The target is a FAS1-like dehydratase domain-containing protein from an unclassified Streptomyces, possibly just one domain of it. Its binding site combines a largely hydrophobic helical surface with a polar strand.

Target sequence: MPTAFDTSFAGRAYPPSEPYEVGRETIRAFSRAVGAEAGDGRTAPPTFPIVLSMHAERQVIDDPGLGFDFSRVLHRDQKFEAVRPIRSGDRLVVVIEVLAASVVDGNDVLTLRGLVREADGDALVCTTTSTLISRHASAAEEDGR

The starting binder, a 63-residue minibinder: SYQIEKFETDDGVLVLILNKDGNLVAVVVVDKKGKIRYAKFNAEEDDEVEFEVPKYGRVRVRL

Folding the sequences together gives this model.
């Protein structure tokens, strides 16, 4: 039987990711793609944290106890809040927290917060917020009127 | 084949393209006017990836 979406996961945190060292060439390539000045690759654009948070969010996707159906995702909204810019040479970890989990109008709604921190001092660098909406299979069957 | 992750942001749609090993090989941005920009991280790839972007239709990029 499939695991039902467990909204009691709200407030849980996952272990920190492995440290990621931010590369100058990675910043330059990312900057070109997003239309920012690539420069010397020293400073990443504001959306760069997605590179780290998407890998760290794998822990949530792989968690069978959560019961969120990632194959049924209709929307995935993404926001970023910087404390400081990410720079080449930074060593960063990400802690993913289930900020919210709820069922709204027959859809499962999952909000994940990524805390991007310096690996060696735990200072906060930025916060990522990903909101995913997935259609619940049981709600879809009942809504099929 | 490639894993494609799409993120709706305030500035448009951000698309991350990963190879089967989970490594980022390209970043694509579709802005709110539908203009497409991209950059790749693996110049030795010579392949083409096609995917659907909500509201903006089918997008094709060469790796």

All structures and binding effects here are computed, not measured in a lab. Every edit is to the binder, and the residues it contacts are the target's. Each new design is compared with the working design, the best so far.

Binder E5 forms a salt bridge with target R76, while E8 hydrogen-bonds to H75 and pairs its backbone with R76 and Q78. Do E5F and E8K improve, impair or maintain binding? They likely impair it, and no reliable pose emerges. Losing the salt bridge and adding positive charge near R76 could both hurt.

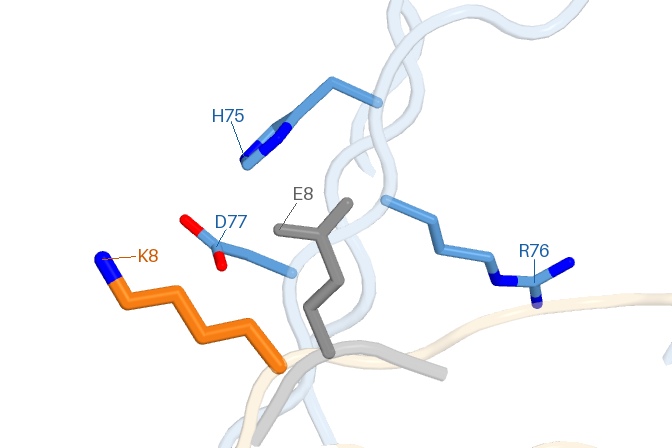
E8K beside target H75, R76 and D77, with the old side chain gray, the new one orange and target residues blue. The close-ups each come from a single predicted structure, whose polar contacts are dashed; the text follows the consensus of the predictions, so the two can differ.

Suppose we swap in F7Y and Y38H, where F7 rests against I50, M54, R76 and Q78, and Y38 grazes A33. Is that an upgrade? Yes, a predicted upgrade, and both edits stay. Y7 gives up M54 but hydrogen-bonds to R76, while H38 still only grazes A33. Tyrosine's ring and hydroxyl plausibly suit this partly greasy, partly polar spot, though neither edit is tested alone.

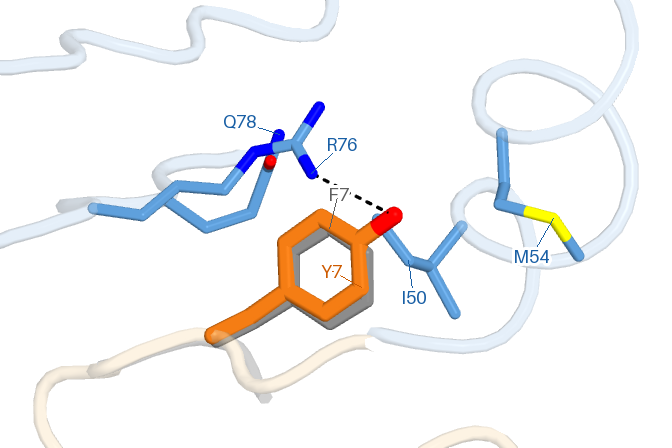
F7Y among target I50, M54, R76 and Q78.

E8 both lies against H75 and hydrogen-bonds to it. Does binding rise after E8W? Yes, predicted binding rises, and W8 joins the working design. The hydrogen bond to H75 goes, but the packing and backbone pairing remain. A broad aromatic ring probably covers the histidine better.

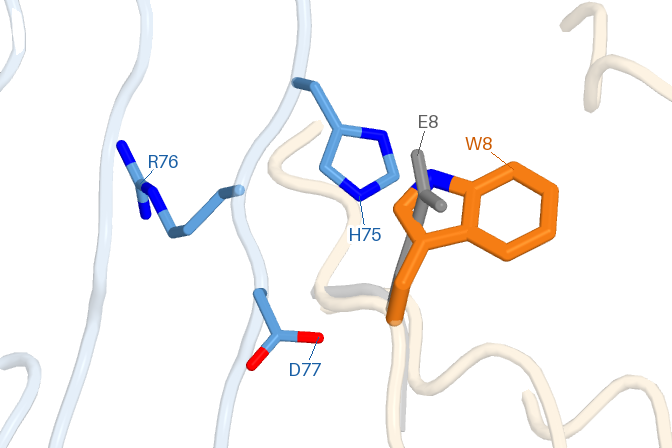
E8W beside target H75, R76 and D77.

R37 leans on target G35. What does R37G do to binding? It likely maintains it, so the working design is unchanged. G37 just brushes A33, suggesting that the arginine contributes little.

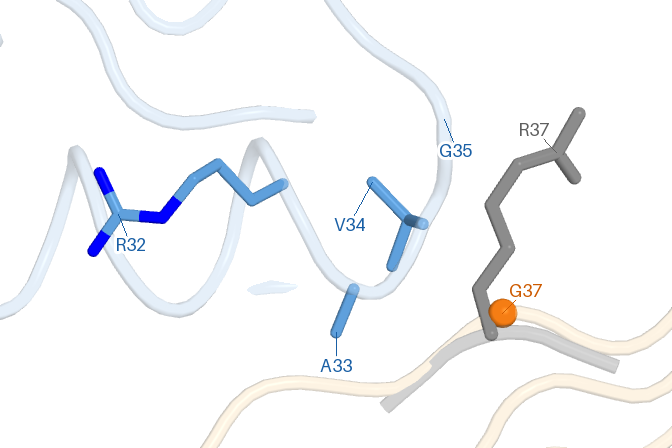
R37G near target R32, A33, V34 and G35.

E5 pairs with R76, L16 contacts I50 and M54, V27 meets F30 and A33, and A39 sits against target A29 and A33. Would E5P, L16I, V27A and A39K be an upgrade? No, a large predicted downgrade, with no dependable pose. Proline may disrupt the strand, alanine may leave a gap and lysine may crowd the helix, but the effects can't be separated.

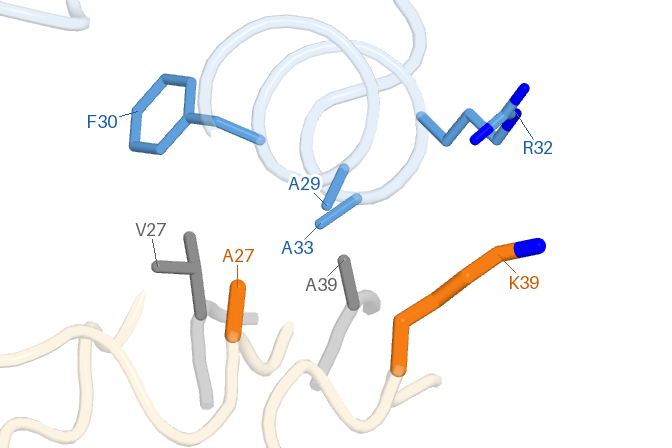
A39K and V27A facing target A29, F30, R32 and A33.

L14 touches I50, R37 touches G35, H38 skims A33, and F41 rests on T26 and F30. Does binding rise with L14I, R37K, H38Y and F41L? No, it falls in the model. I14 adds T47, and positions 37 and 38 keep their contacts, but L41 reaches only target A29. Leaving T26 and F30 is one possible cost.

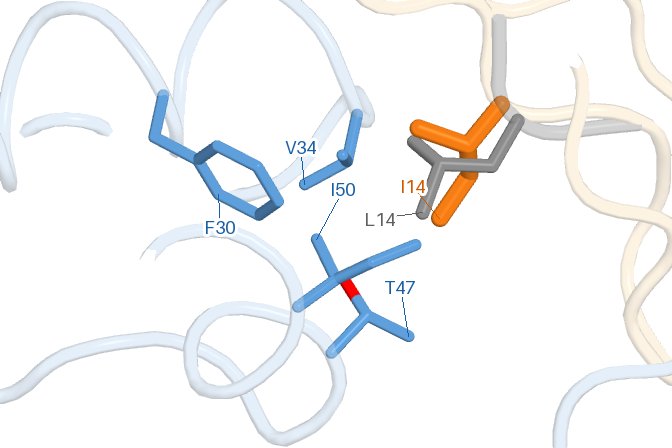
L14I among target F30, V34, T47 and I50.

K6 has only glancing contact with R76. Does K6R help, hurt or change little? It likely changes little, and K6 stays. Arginine keeps the same charge and the same marginal contact.

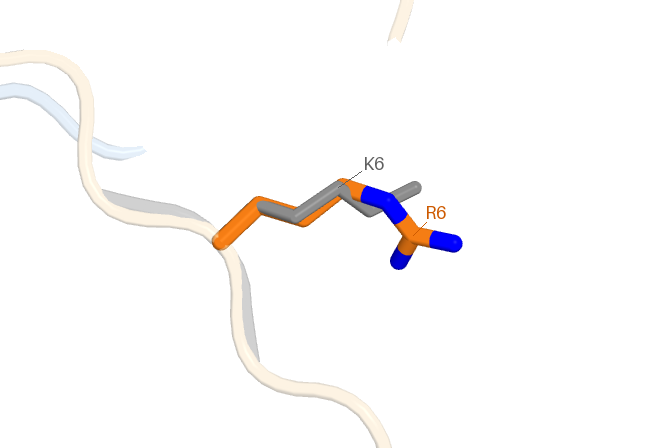
K6R, with no target residue close enough to draw.

Suppose we try V29L and R37H, where binder V29 contacts A33 and V34, and R37 contacts G35. An upgrade? Yes, according to the prediction, and both carry forward. L29 keeps only V34, H37 touches V34 and G35, and binder T9 now meets Q78. Together, leucine and histidine may enclose the hydrophobic V34 more snugly.

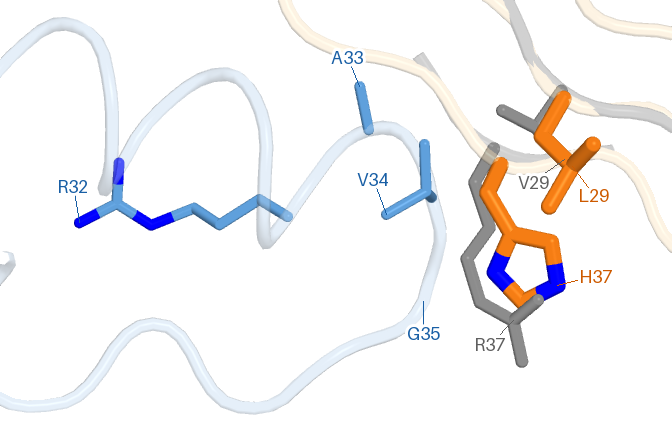
R37H and V29L near target R32, A33, V34 and G35.

F41 lies against T26 and F30, while N42 has no lasting contact. Does binding rise after F41M and N42D? Yes, it is predicted to rise, and both are kept. M41 settles on target A29 and F30, while D42 stays unengaged. Flexible methionine may fit the helix better while holding the F30 contact that leucine lost, though D42 could also contribute.

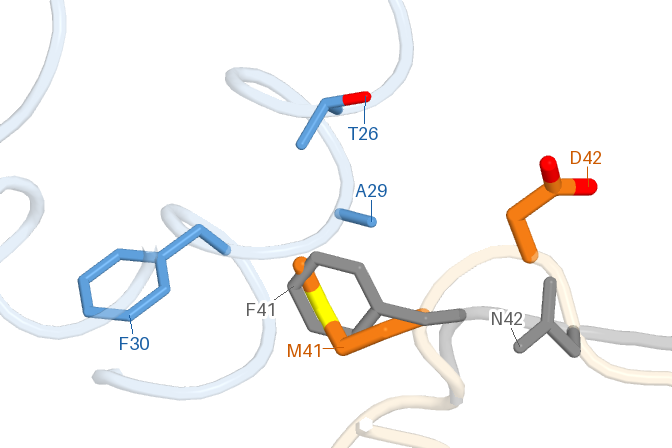
F41M and N42D near target T26, A29 and F30.

D10 makes a salt bridge with K79, A39 contacts R32 and A33, K40 brushes target A29, and D42 has no stable partner. What should we expect from D10E, A39G, K40P and D42E? They likely improve binding, and all enter the working design. The salt bridge disappears, G39 and P40 only graze the helix, and E42 remains free. However, binder H38 gains a backbone-to-backbone hydrogen bond with A33, and binder G22 a backbone hydrogen bond to R58. Glycine and proline may reshape the strand for a closer fit.

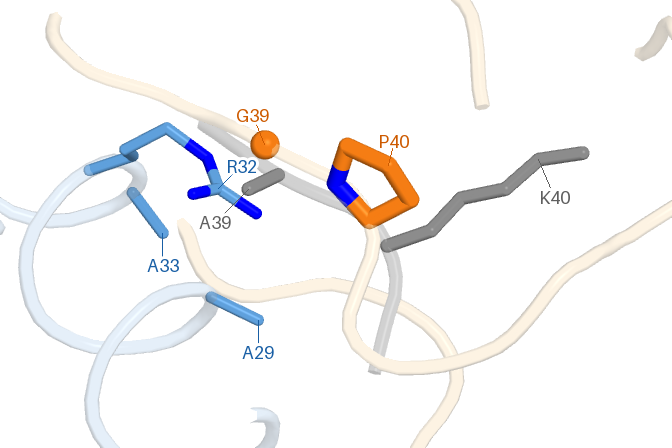
A39G and K40P beside target A29, R32 and A33.

E5 pairs with R76, D11 skims T47, L24 rests on M54, and V27 meets F30 and A33. Would swapping in E5A, D11L, L24Q and V27I be an upgrade? No, the model gives a steep downgrade and no trustworthy pose. Possible causes include the missing salt bridge, a polar glutamine against M54 and crowding at F30.

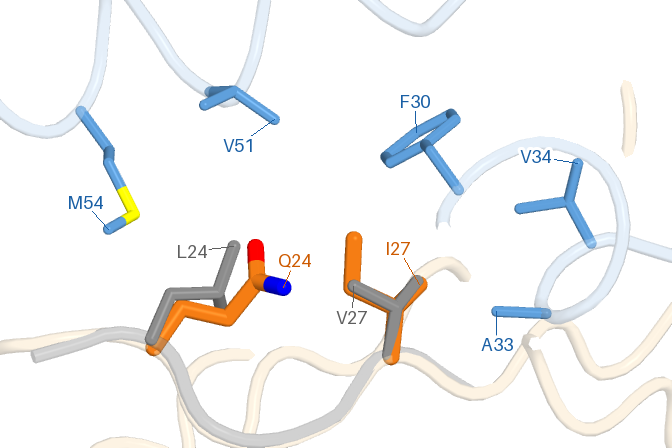
V27I and L24Q, overlaid on the working design's pose, near target F30, A33, V34, V51 and M54.

With L24 on M54 and P40 brushing target A29, does binding rise after L24F and P40E? No, predicted binding falls sharply. The pose shifts, F24 moves onto V51, E40 has no steady contact, and G22 loses its bond to R58. The ring may be too bulky, or proline's rigidity may be missed.

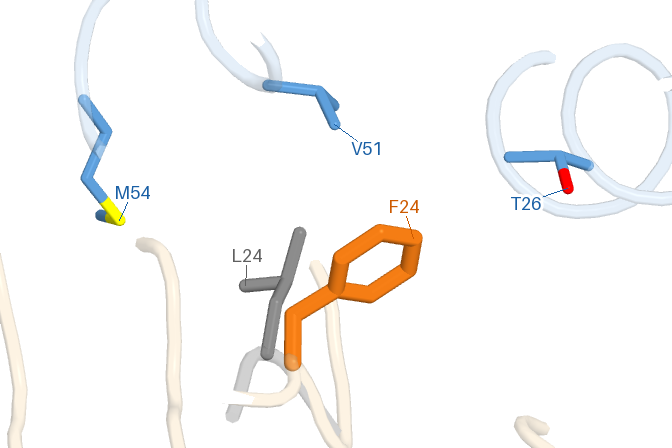
L24F near target T26, V51 and M54.

L16 nestles against I50 and M54. Does L16F improve, impair or maintain binding? It likely impairs it, so leucine stays. F16 adds V51, yet the bond between G22 and R58 is lost. The larger ring probably nudges the binder out of its close fit.

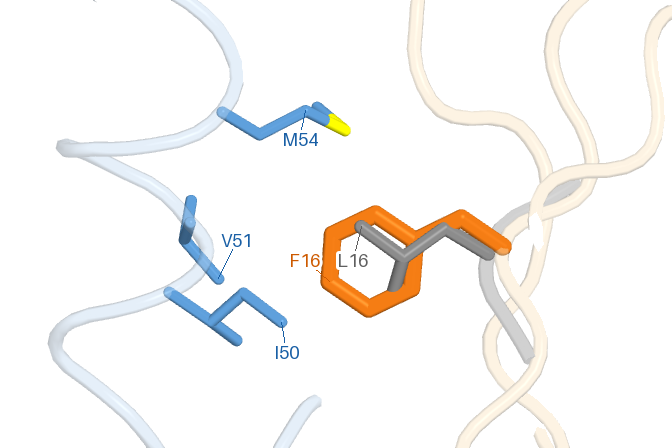
L16F against target I50, V51 and M54.

Y7 contacts I50, R76 and Q78, L16 covers I50 and M54, L24 touches M54, and M41 meets target A29 and F30. Suppose we introduce Y7E, L16W, L24V and M41L: is that an upgrade? No, a major predicted downgrade, without a credible pose. Charge beside I50 and still more bulk at position 16 are plausible culprits, though neither is isolated.

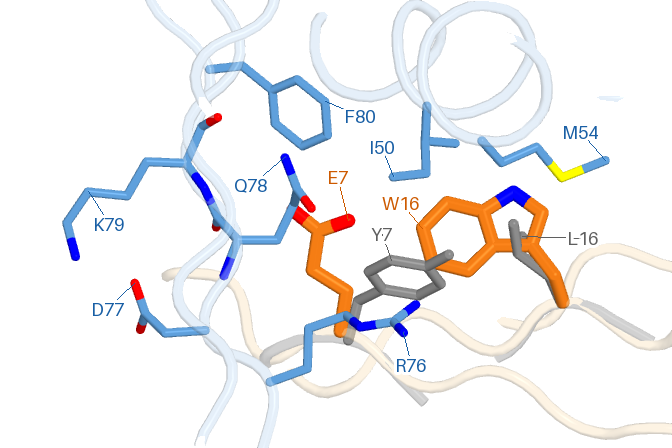
Y7E and L16W, overlaid on the working design's pose, near target I50, M54, R76 and Q78.

Y7 hydrogen-bonds to R76, and H38 bonds to A33 through the backbone. Does binding rise with Y7I and H38V? No, it drops steeply in the prediction. I7 keeps tyrosine's packing partners, and V38 grazes R32 and A33, but both hydrogen bonds vanish. Binder E5 gains M54, while T9, L18 and G22 lose Q78, M54 and R58 respectively. The missing bonds may help seat the whole sheet.

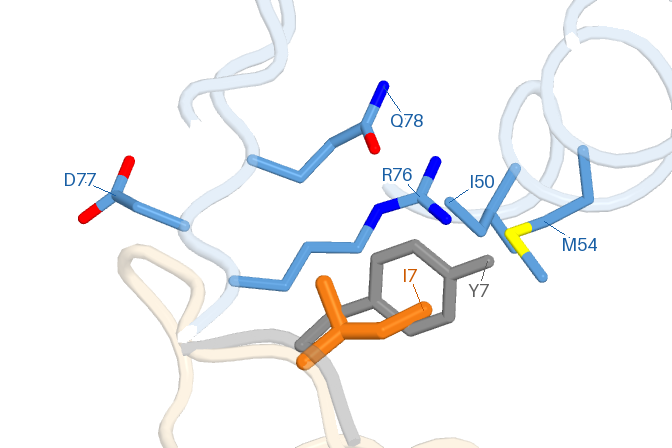
Y7I among target I50, M54, R76 and Q78.

G22 reaches R58 through a backbone hydrogen bond. Does G22K strengthen, weaken or maintain binding? It likely maintains it, and glycine stays. K22 lies against R58 instead, so packing may make up for the lost bond.

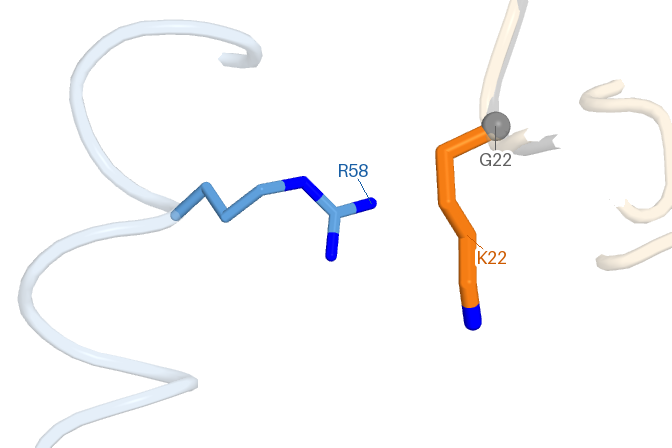
G22K beside target R58.

The best design overall carries F7Y, E8W, D10E, V29L, R37H, Y38H, A39G, K40P, F41M and N42E. It is predicted to bind far better than the start, with a confidently modelled interface.

Final sequence: SYQIEKYWTEDGVLVLILNKDGNLVAVVLVDKKGKIHHGPMEAEEDDEVEFEVPKYGRVRVRL

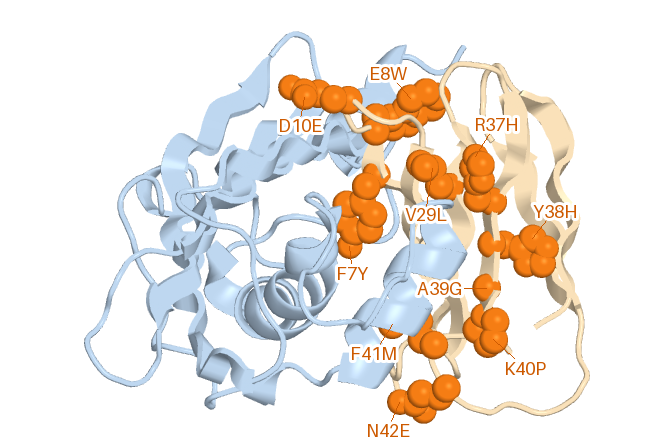
The final complex, with the target pale blue, the binder pale orange and side chains that differ from the start as orange spheres.

So what does this target want? Along its strand, the predictions favor backbone pairing with R76 and Q78, a glutamate at binder position 5 and a tyrosine at 7 to engage R76, and a tryptophan at 8 to cover H75. Over I50 and M54, they favor moderately sized hydrophobic side chains, namely the leucines at binder positions 14, 16, 18 and 24.

Along the helix bearing target F30, A33 and V34, they favor binder V27, L29, H37 and M41, with H38, G39 and P40 in a stretch whose backbone bonds to A33. Binder positions 6 and 22 show some tolerance.

The predictions argue against aromatic bulk at binder position 16. More tentatively, since these edits come in groups, they discourage replacing E5, Y7, L24 or V27, or putting lysine at 39.